Engineer: The target is trafficking protein particle complex subunit 6B, with this sequence: MADETLFELLHMEMVSHVFDHVEEDEEDHGKHTRVLEGMGFRVGQGLIERLTKDSPSFKDDLEVMKFVCKDLWTILFNKQIDNLRTNHQGTYVLQDNRFMLLTQLSSSKQYLEEAPKFLPYTCGLVKGALSNLGINCTVSAEVAVMPACKFQVVISRT

The starting minibinder is: NDEDDEIRAVEALHNALKKRLEKKIKNGEDSREIRIKLAMAEIIFEAFIDDIREQSEKERDRDR

Computed backbone of the complex, before any changes:
Amino acid sequence: MADETLFELLHMEMVSHVFDHVEEDEEDHGKHTRVLEGMGFRVGQGLIERLTKDSPSFKDDLEVMKFVCKDLWTILFNKQIDNLRTNHQGTYVLQDNRFMLLTQLSSSKQYLEEAPKFLPYTCGLVKGALSNLGINCTVSAEVAVMPACKFQVVISRT
Amino acid sequence: NDEDDEIRAVEALHNALKKRLEKKIKNGEDSREIRIKLAMAEIIFEAFIDDIREQSEKERDRDR
């Protein structure tokens, strides 16, 4: 069994656990998403710390985003981001045409409705990694065609 | 119960992943990438356990 398959199964089991056992109150409709984002955030912080242990120097935010698209993505998913776009005003879109954490779902026509459950962890992870590198941001994700995914990163100016 | 079984499933997957990566290191595939992936597996499991611990504490506080 390949390592990436075990990471996929681990993530799927964690997602299942959160949705089965974390209750959402009427006043708190996004708790599942925030719990998964929180777990991802902690993983991203720890992982990026190890990736940058030798203190690489980043010239600007674009160089940080390129590191995320290349080095971080390779460790996580054994591939690089396929396309990085920016409006040059703090918004970046990372496109992955075959997102690893969606590939097991893509064999089923019912999977499109389930796809949003498998995105918050990675959104949190990217946010946590960037936070450790001194960049505060919001990260969201969308799926138009499985298993392709786009991650939007909006850097906070404060 | 069903929650305990799910936690054990996560633990079993983590242990299988750890054993697989450690075997690669022992068999001569020792690299920076493999060691970082081993650390990643441990960090993921710790984050999961920390979340379970936090949710349990919140439930006990709420029930008081």
């Amino acid at each position: 069994m390949a390592d990436e398959t075990l990471f996929e199964l681990l993530h799927m089991e964690m997602v299942s656990h959160v949705f089965d056992h974390v209750e959402e109150d009427e006043e708190d409709h996004g708790k599942h998403t925030r719990v998964l984002e929180g777990m991802g955030f902690r993983v991203g912080q720890g992982l990026i710390e190890r990736l940058t242990k030798d203190s690489p120097s980043f010239k600007d935010d674009l160089e940080v985003m390129k590191f995320v698209c290349k080095d971080l993505w390779t460790i996580l998913f054994n591939k690089q981001i396929d396309n990085l776009r920016t409006n040059h005003q703090g918004t970046y879109v990372l496109q992955d045409n075959r997102f690893m954490l969606l590939t097991q779902l893509s064999s089923s026509k019912q999977y499109l409705e389930e796809a949003p459950k498998f995105l918050p962890y990675t959104c949190g992870l990217v946010k946590g990694a960037l936070s450790n590198l001194g960049i505060n941001c919001t990260v969201s994700a969308e799926v138009a065609v499985m298993p392709a995914c786009k991650f939007q990163v909006v850097i906070s100016r404060t | 119960n069903d929650e305990d079984d799910e936690i054990r499933a996560v633990e079993a997957l983590h242990n299988a992943l750890k054993k697989r990566l450690e075997k690669k290191i022992k068999n001569g595939e020792d690299s920076r990438e493999i060691r970082i992936k081993l650390a990643m597996a441990e960090i993921i499991f710790e984050a999961f356990i920390d979340d379970i611990r936090e949710q349990s504490e919140k439930e006990r506080d709420r029930d008081r």

Analyst: Every structure and every effect on binding discussed here is computed, not measured.

Engineer: What do the binder mutations A41L and I43Y do in the first round?

Analyst: The modelled interaction stays about the same. Both sit on the binder's second helix. L41 rests against target F7, as alanine does. Y43 keeps isoleucine's contacts with target V43 and G46, reaches L47 and hydrogen-bonds to R50. The extra contacts bring no net gain, so the starting design remains the parent sequence.

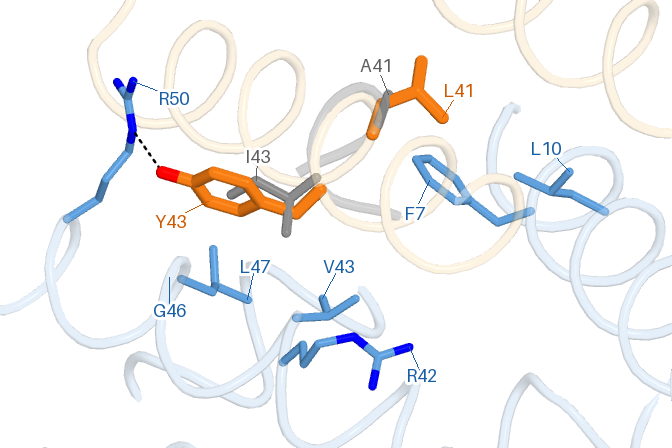
Binder mutations I43Y and A41L near target F7, V43 and R50, with old side chains gray, new ones orange and target residues blue. These views use one predicted model apiece and draw its polar contacts as dashes; the description keeps to bonds found in a majority of the models.

Engineer: What about E3D with A41I?

Analyst: The modelled interaction gets weaker. On the binder's first helix, the shorter D3 hydrogen-bonds to target H21 but gives up H17. I41 loses target F7, perhaps because branching next to the backbone fits less well here than alanine or leucine. Neither mutation is kept.

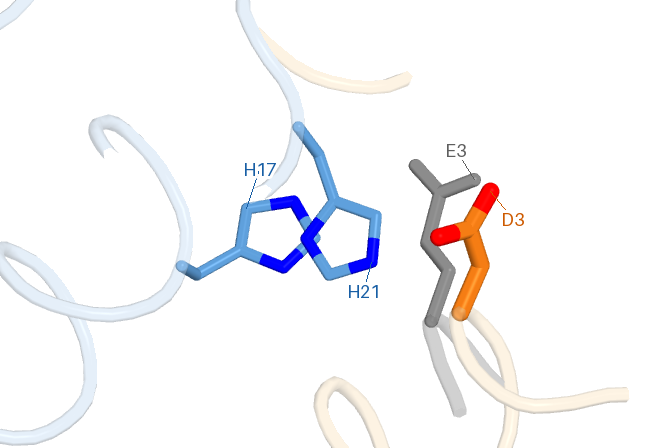
Binder mutation E3D beside target H17 and H21.

Engineer: Next come E6V and L17Y, both on the first helix.

Analyst: They make the modelled interaction much weaker and are dropped. Binder E6 hydrogen-bonds to target H17 and H21, whereas valine can only lean on H17. Y17 keeps leucine's contacts with target L6 and F7 and adds D3. The lost hydrogen bonds or the bulkier ring could be responsible.

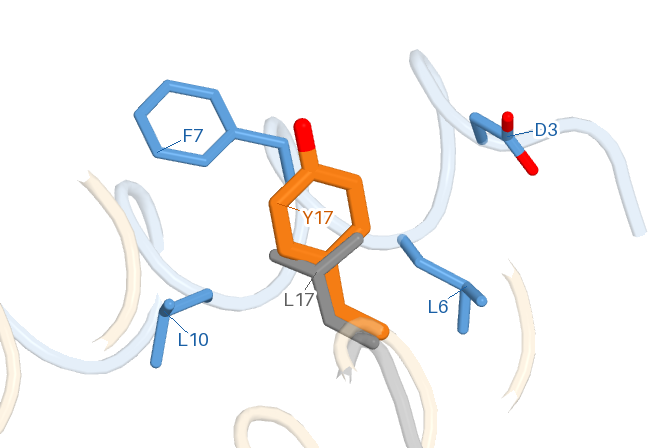
Binder mutation L17Y with target D3, L6, F7 and L10.

Engineer: How do A39R and I43Q fare?

Analyst: The modelled interaction weakens, so the parent sequence stands. Binder A39 lies against target R50, and arginine there brings two positive charges together, a plausible cost. Q43 hydrogen-bonds to that same R50 and keeps target G46, but lets go of V43.

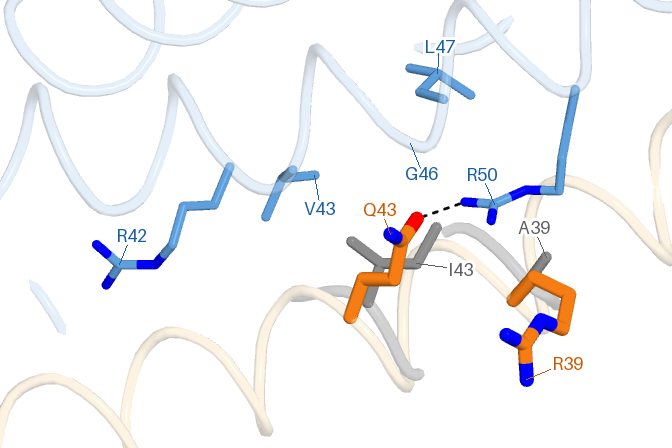
Binder mutations I43Q and A39R near target V43, G46 and R50.

Engineer: And E3S together with F48T?

Analyst: This pair leaves the modelled interaction far weaker and is discarded. Binder F48 spans target M14, H17 and M39, while the small, polar threonine reaches only M14, probably leaving greasy surface uncovered. S3 also loses the glutamate's contacts with target H17 and H21.

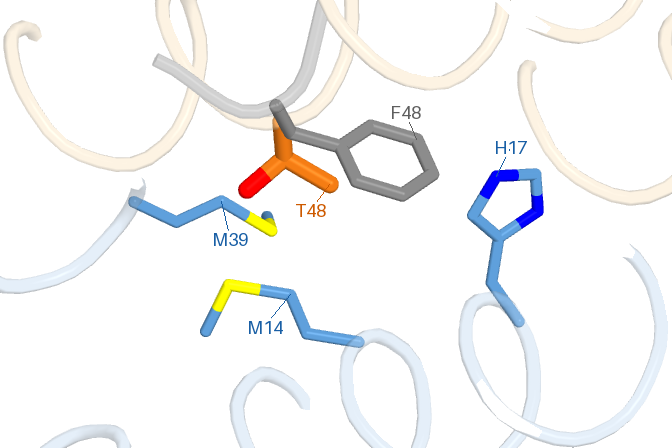
Binder mutation F48T with target M14, H17 and M39.

Engineer: What happens with I7Y and Q55D?

Analyst: The modelled interaction gets much weaker, and the binder can no longer be placed reliably. In the parent sequence, which stays, I7 rests on target H17 and Q55 only grazes target K31 and V35. Without a trustworthy structure, the cause is unclear.

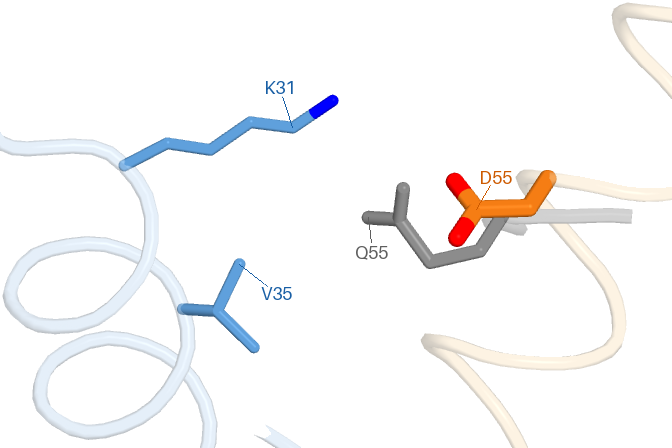
Binder mutation Q55D near target K31 and V35, with the variant laid onto the earlier design's pose.

Engineer: Suppose the mutations are I7V and I36M.

Analyst: There is little change in the modelled interaction. The smaller V7 draws back from target H17. On the second helix, the long, flexible M36 keeps isoleucine's contacts with target L51 and I75 and adds L47 and R50. The effects may cancel or both be small, and neither mutation is adopted.

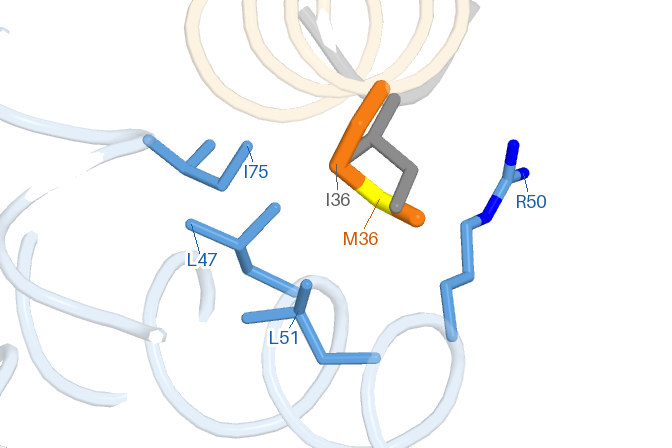
Binder mutation I36M among target L47, R50, L51 and I75.

Engineer: What follows from R20L and R32T?

Analyst: A far weaker modelled interaction, with no dependable binding position, so both are dropped. In the parent sequence, R20 forms a salt bridge with target D3, touches L6 and hydrogen-bonds to the backbone of M1. Binder R32 hydrogen-bonds to the backbone of target L51. Neither replacement has arginine's reach or charge, but their effects can't be separated.

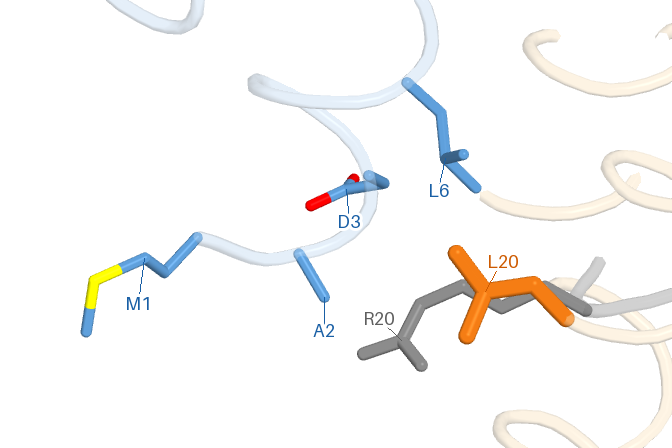
Binder mutation R20L near target M1, A2, D3 and L6.

Engineer: How about I36L with F48R?

Analyst: The modelled interaction weakens sharply, and the pair is set aside. L36 still touches target L51 and I75. R48 keeps target M14, H17 and M39 and even gains a salt bridge with E13. That may not repay the cost of putting a charge against two methionines, though leucine's different shape at 36 could also contribute.

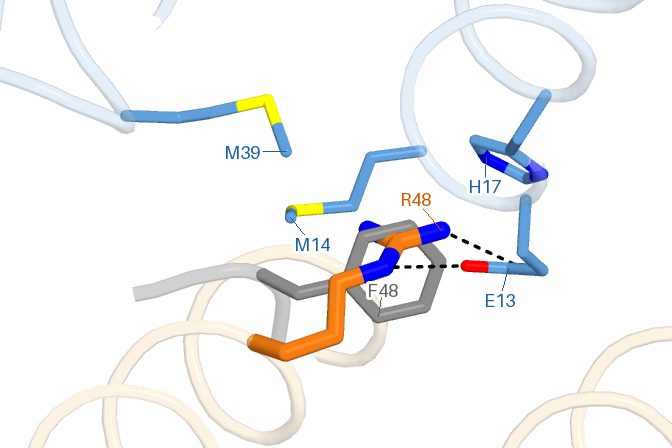
Binder mutation F48R with target E13, M14, H17 and M39.

Engineer: What do L17Q and I52S do?

Analyst: They weaken the modelled interaction and aren't kept. Binder L17 nestles against target L6 and F7, which the polar glutamine only skims, and neighboring binder residues lose contact with target F7 and L10. That suggests this patch prefers a hydrophobic partner. Position 52 only brushes target H17 with either side chain.

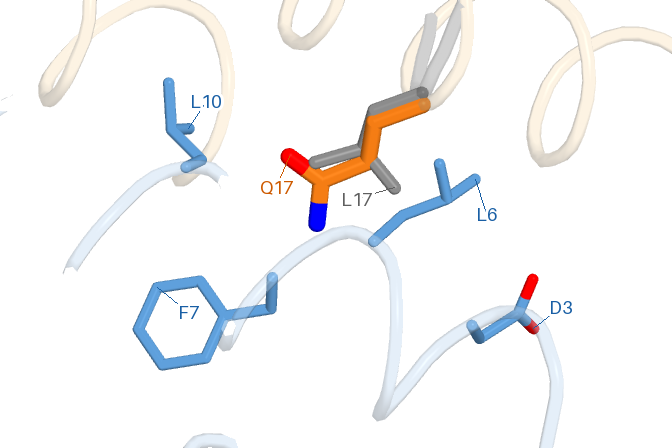
Binder mutation L17Q beside target D3, L6, F7 and L10.

Engineer: And H14Q with K37L?

Analyst: The modelled interaction becomes much weaker, so the parent sequence is unchanged. Binder K37 lies along target I75 and hydrogen-bonds to N78. Leucine cannot make that bond and contacts target F7 instead. Q14 gives up only a faint contact with target L10, so the lysine is the likelier loss.

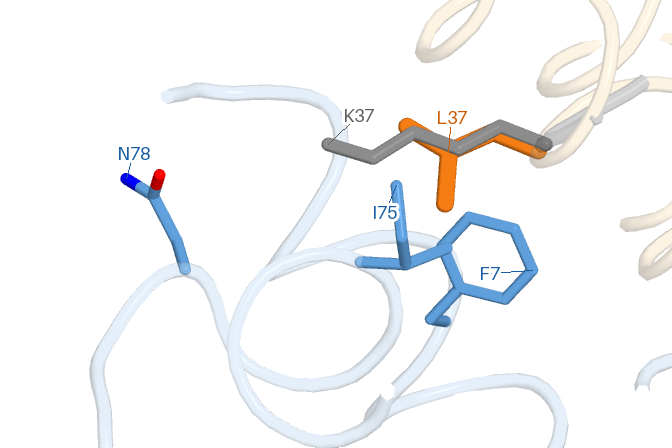
Binder mutation K37L with target F7, I75 and N78.

Engineer: What is the result of I36V and I52T?

Analyst: The modelled interaction is far weaker, the binder's placement becomes uncertain, and both are dropped. Valine may be too short to span target L51 and I75 as binder I36 does, while I52 has just a slight contact with target H17 to lose. The contacts don't explain so large an effect.

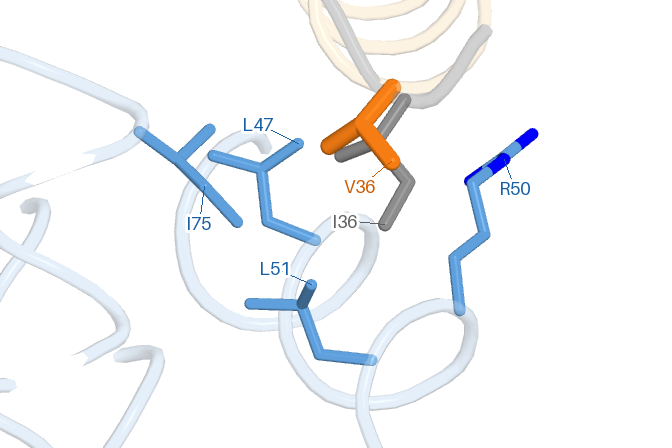
Binder mutation I36V near target L47, R50, L51 and I75.

Engineer: What about M40Y and D51F, on the second helix?

Analyst: The modelled interaction gets stronger. Y40 keeps methionine's contacts with target F7, L47 and L76, trades I75 for V43, and hydrogen-bonds to Y121. Binder D51 touches only target M39, whereas F51 spreads across H17, V18, V22, V35 and M39. Both rings seem to suit these largely hydrophobic surfaces, and either could supply the gain. This becomes the parent sequence.

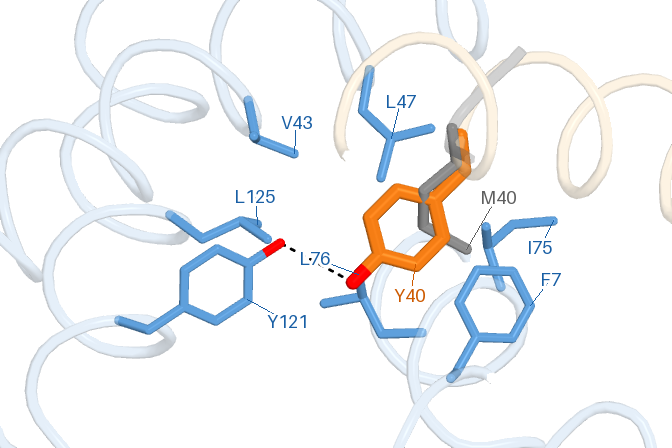
Binder mutation M40Y among target F7, V43, L47, L76 and Y121.

Engineer: On that background, how do A47V and F48L fare?

Analyst: They strengthen the modelled interaction, and both join the parent sequence. Binder A47 touches only target R42, while valine's two extra methyl groups also reach M39 and V43, plausibly filling a gap. L48 keeps target M14 but gives up the ring's contacts with L10, E13, H17 and M39. Unlike threonine or arginine, it remains fully hydrophobic.

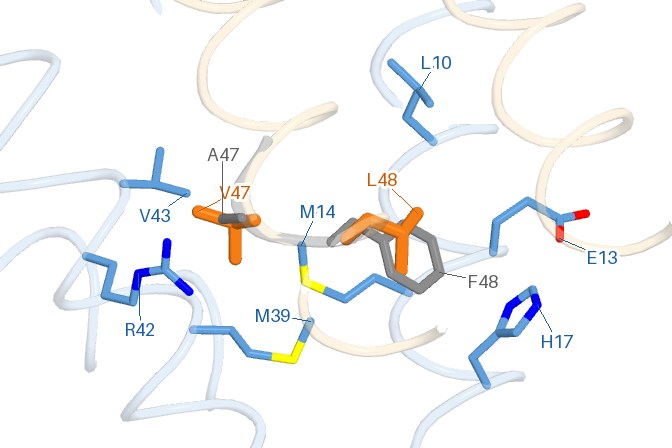
Binder mutations F48L and A47V near target M14, M39, R42 and V43.

Engineer: What do V10A and H14Y change?

Analyst: The modelled interaction holds about level, and neither is carried forward. In the current parent sequence these first-helix positions only graze target L10, with V10 also brushing H17. Both replacements still just skim L10, so there seems little to gain or lose.

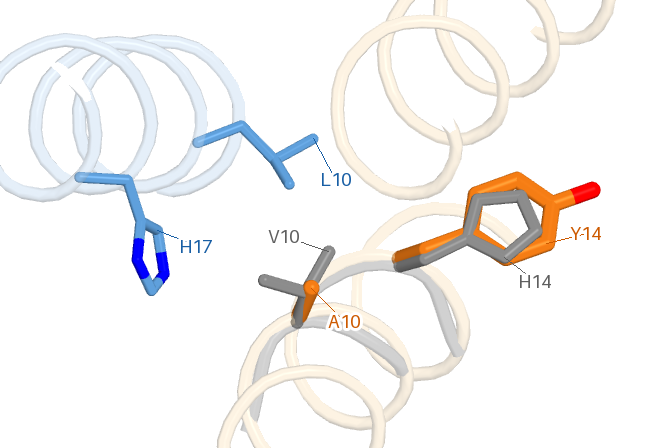
Binder mutations V10A and H14Y near target L10 and H17.

Engineer: And R20V with I43D?

Analyst: The modelled interaction is essentially unchanged, so the parent sequence stays. Binder R20 now merely rests against target D3, without its earlier salt bridge, and valine keeps that contact and adds L6. D43 gives up target G46 and L47 but forms a salt bridge with R50, which may offset the lost packing.

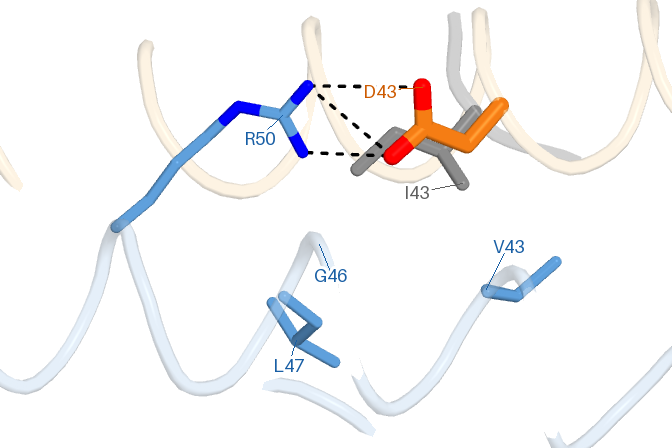
Binder mutation I43D with target V43, G46, L47 and R50.

Engineer: What happens with K26A and a return to phenylalanine, L48F?

Analyst: The modelled interaction hardly moves, and the parent sequence keeps K26 and L48. Binder position 26 has no lasting contact with the target either way. F48 adds target E13, H17 and M39 to leucine's M14 without a net benefit. Unless K26A masks something, this suggests that A47V supplies the earlier gain.

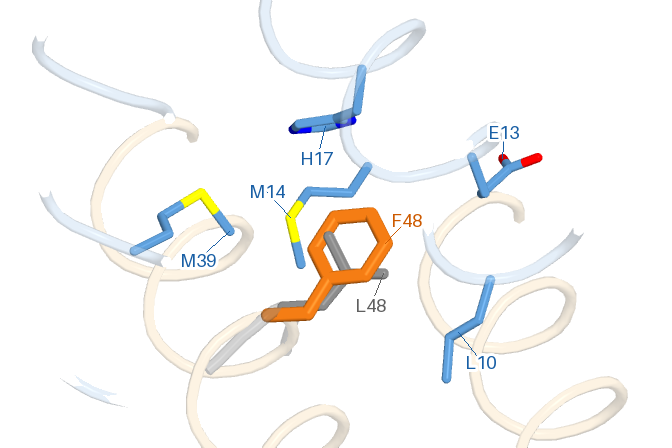
Binder mutation L48F near target E13, M14, H17 and M39.

Engineer: How do R20Q and Y40S turn out?

Analyst: The modelled interaction gets weaker, and both are left out. S40 keeps only target L47, losing F7, V43, L76 and the hydrogen bond to Y121. Q20 retains target D3, adds L6 and hydrogen-bonds to the backbone of M1. Since this parent sequence tolerates valine at 20 alongside I43D, removing the tyrosine is the likelier cause.

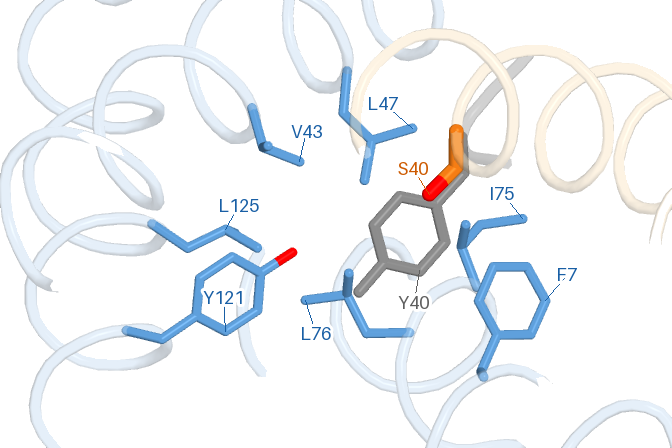
Binder mutation Y40S among target F7, V43, L47, L76 and Y121.

Engineer: Which design is best overall?

Analyst: The one carrying M40Y, A47V, F48L and D51F, which is predicted to bind more strongly than the start: NDEDDEIRAVEALHNALKKRLEKKIKNGEDSREIRIKLAYAEIIFEVLIDFIREQSEKERDRDR

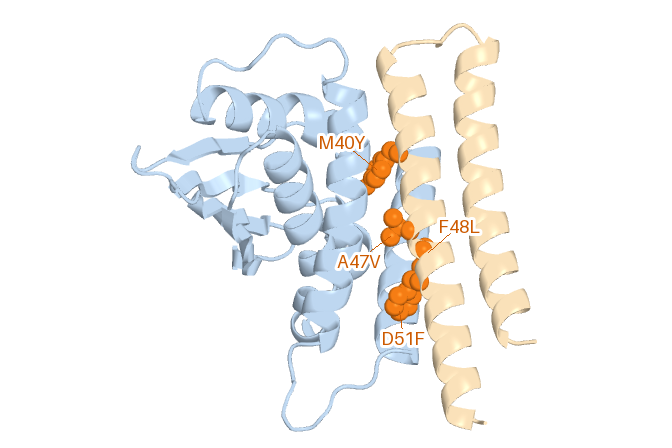
The final complex, with the target pale blue, the binder pale orange and side chains that differ from the start as orange spheres.

Engineer: So what does this target want from a binder?

Analyst: The predictions favor a hydrophobic face along the binder's second helix, though paired mutations make single-position preferences inferences. That means a large side chain at 40, such as tyrosine reaching target Y121, valine at 47 against target M39 and V43, leucine or phenylalanine at 48 on target M14, and phenylalanine at 51 across target V18, V35 and M39. Isoleucine or methionine suits 36, and I44 and the first helix's L13 and L17 cover target L6, F7 and L10.

Around that face, the favored design keeps polar contacts from binder E6 to target H21, K24 and K37 to target D3, K37 to target N78, R32 to the backbone of target L51, and D50 to target R42. Binder positions 10 and 43 appear more forgiving.

The predictions argue against small side chains at 36 or 40, polar or charged ones at 17 or 48, a positive charge at 39 facing target R50, and hydrophobic replacements for E6 or K37. Extra contacts alone don't ensure a stronger modelled interaction.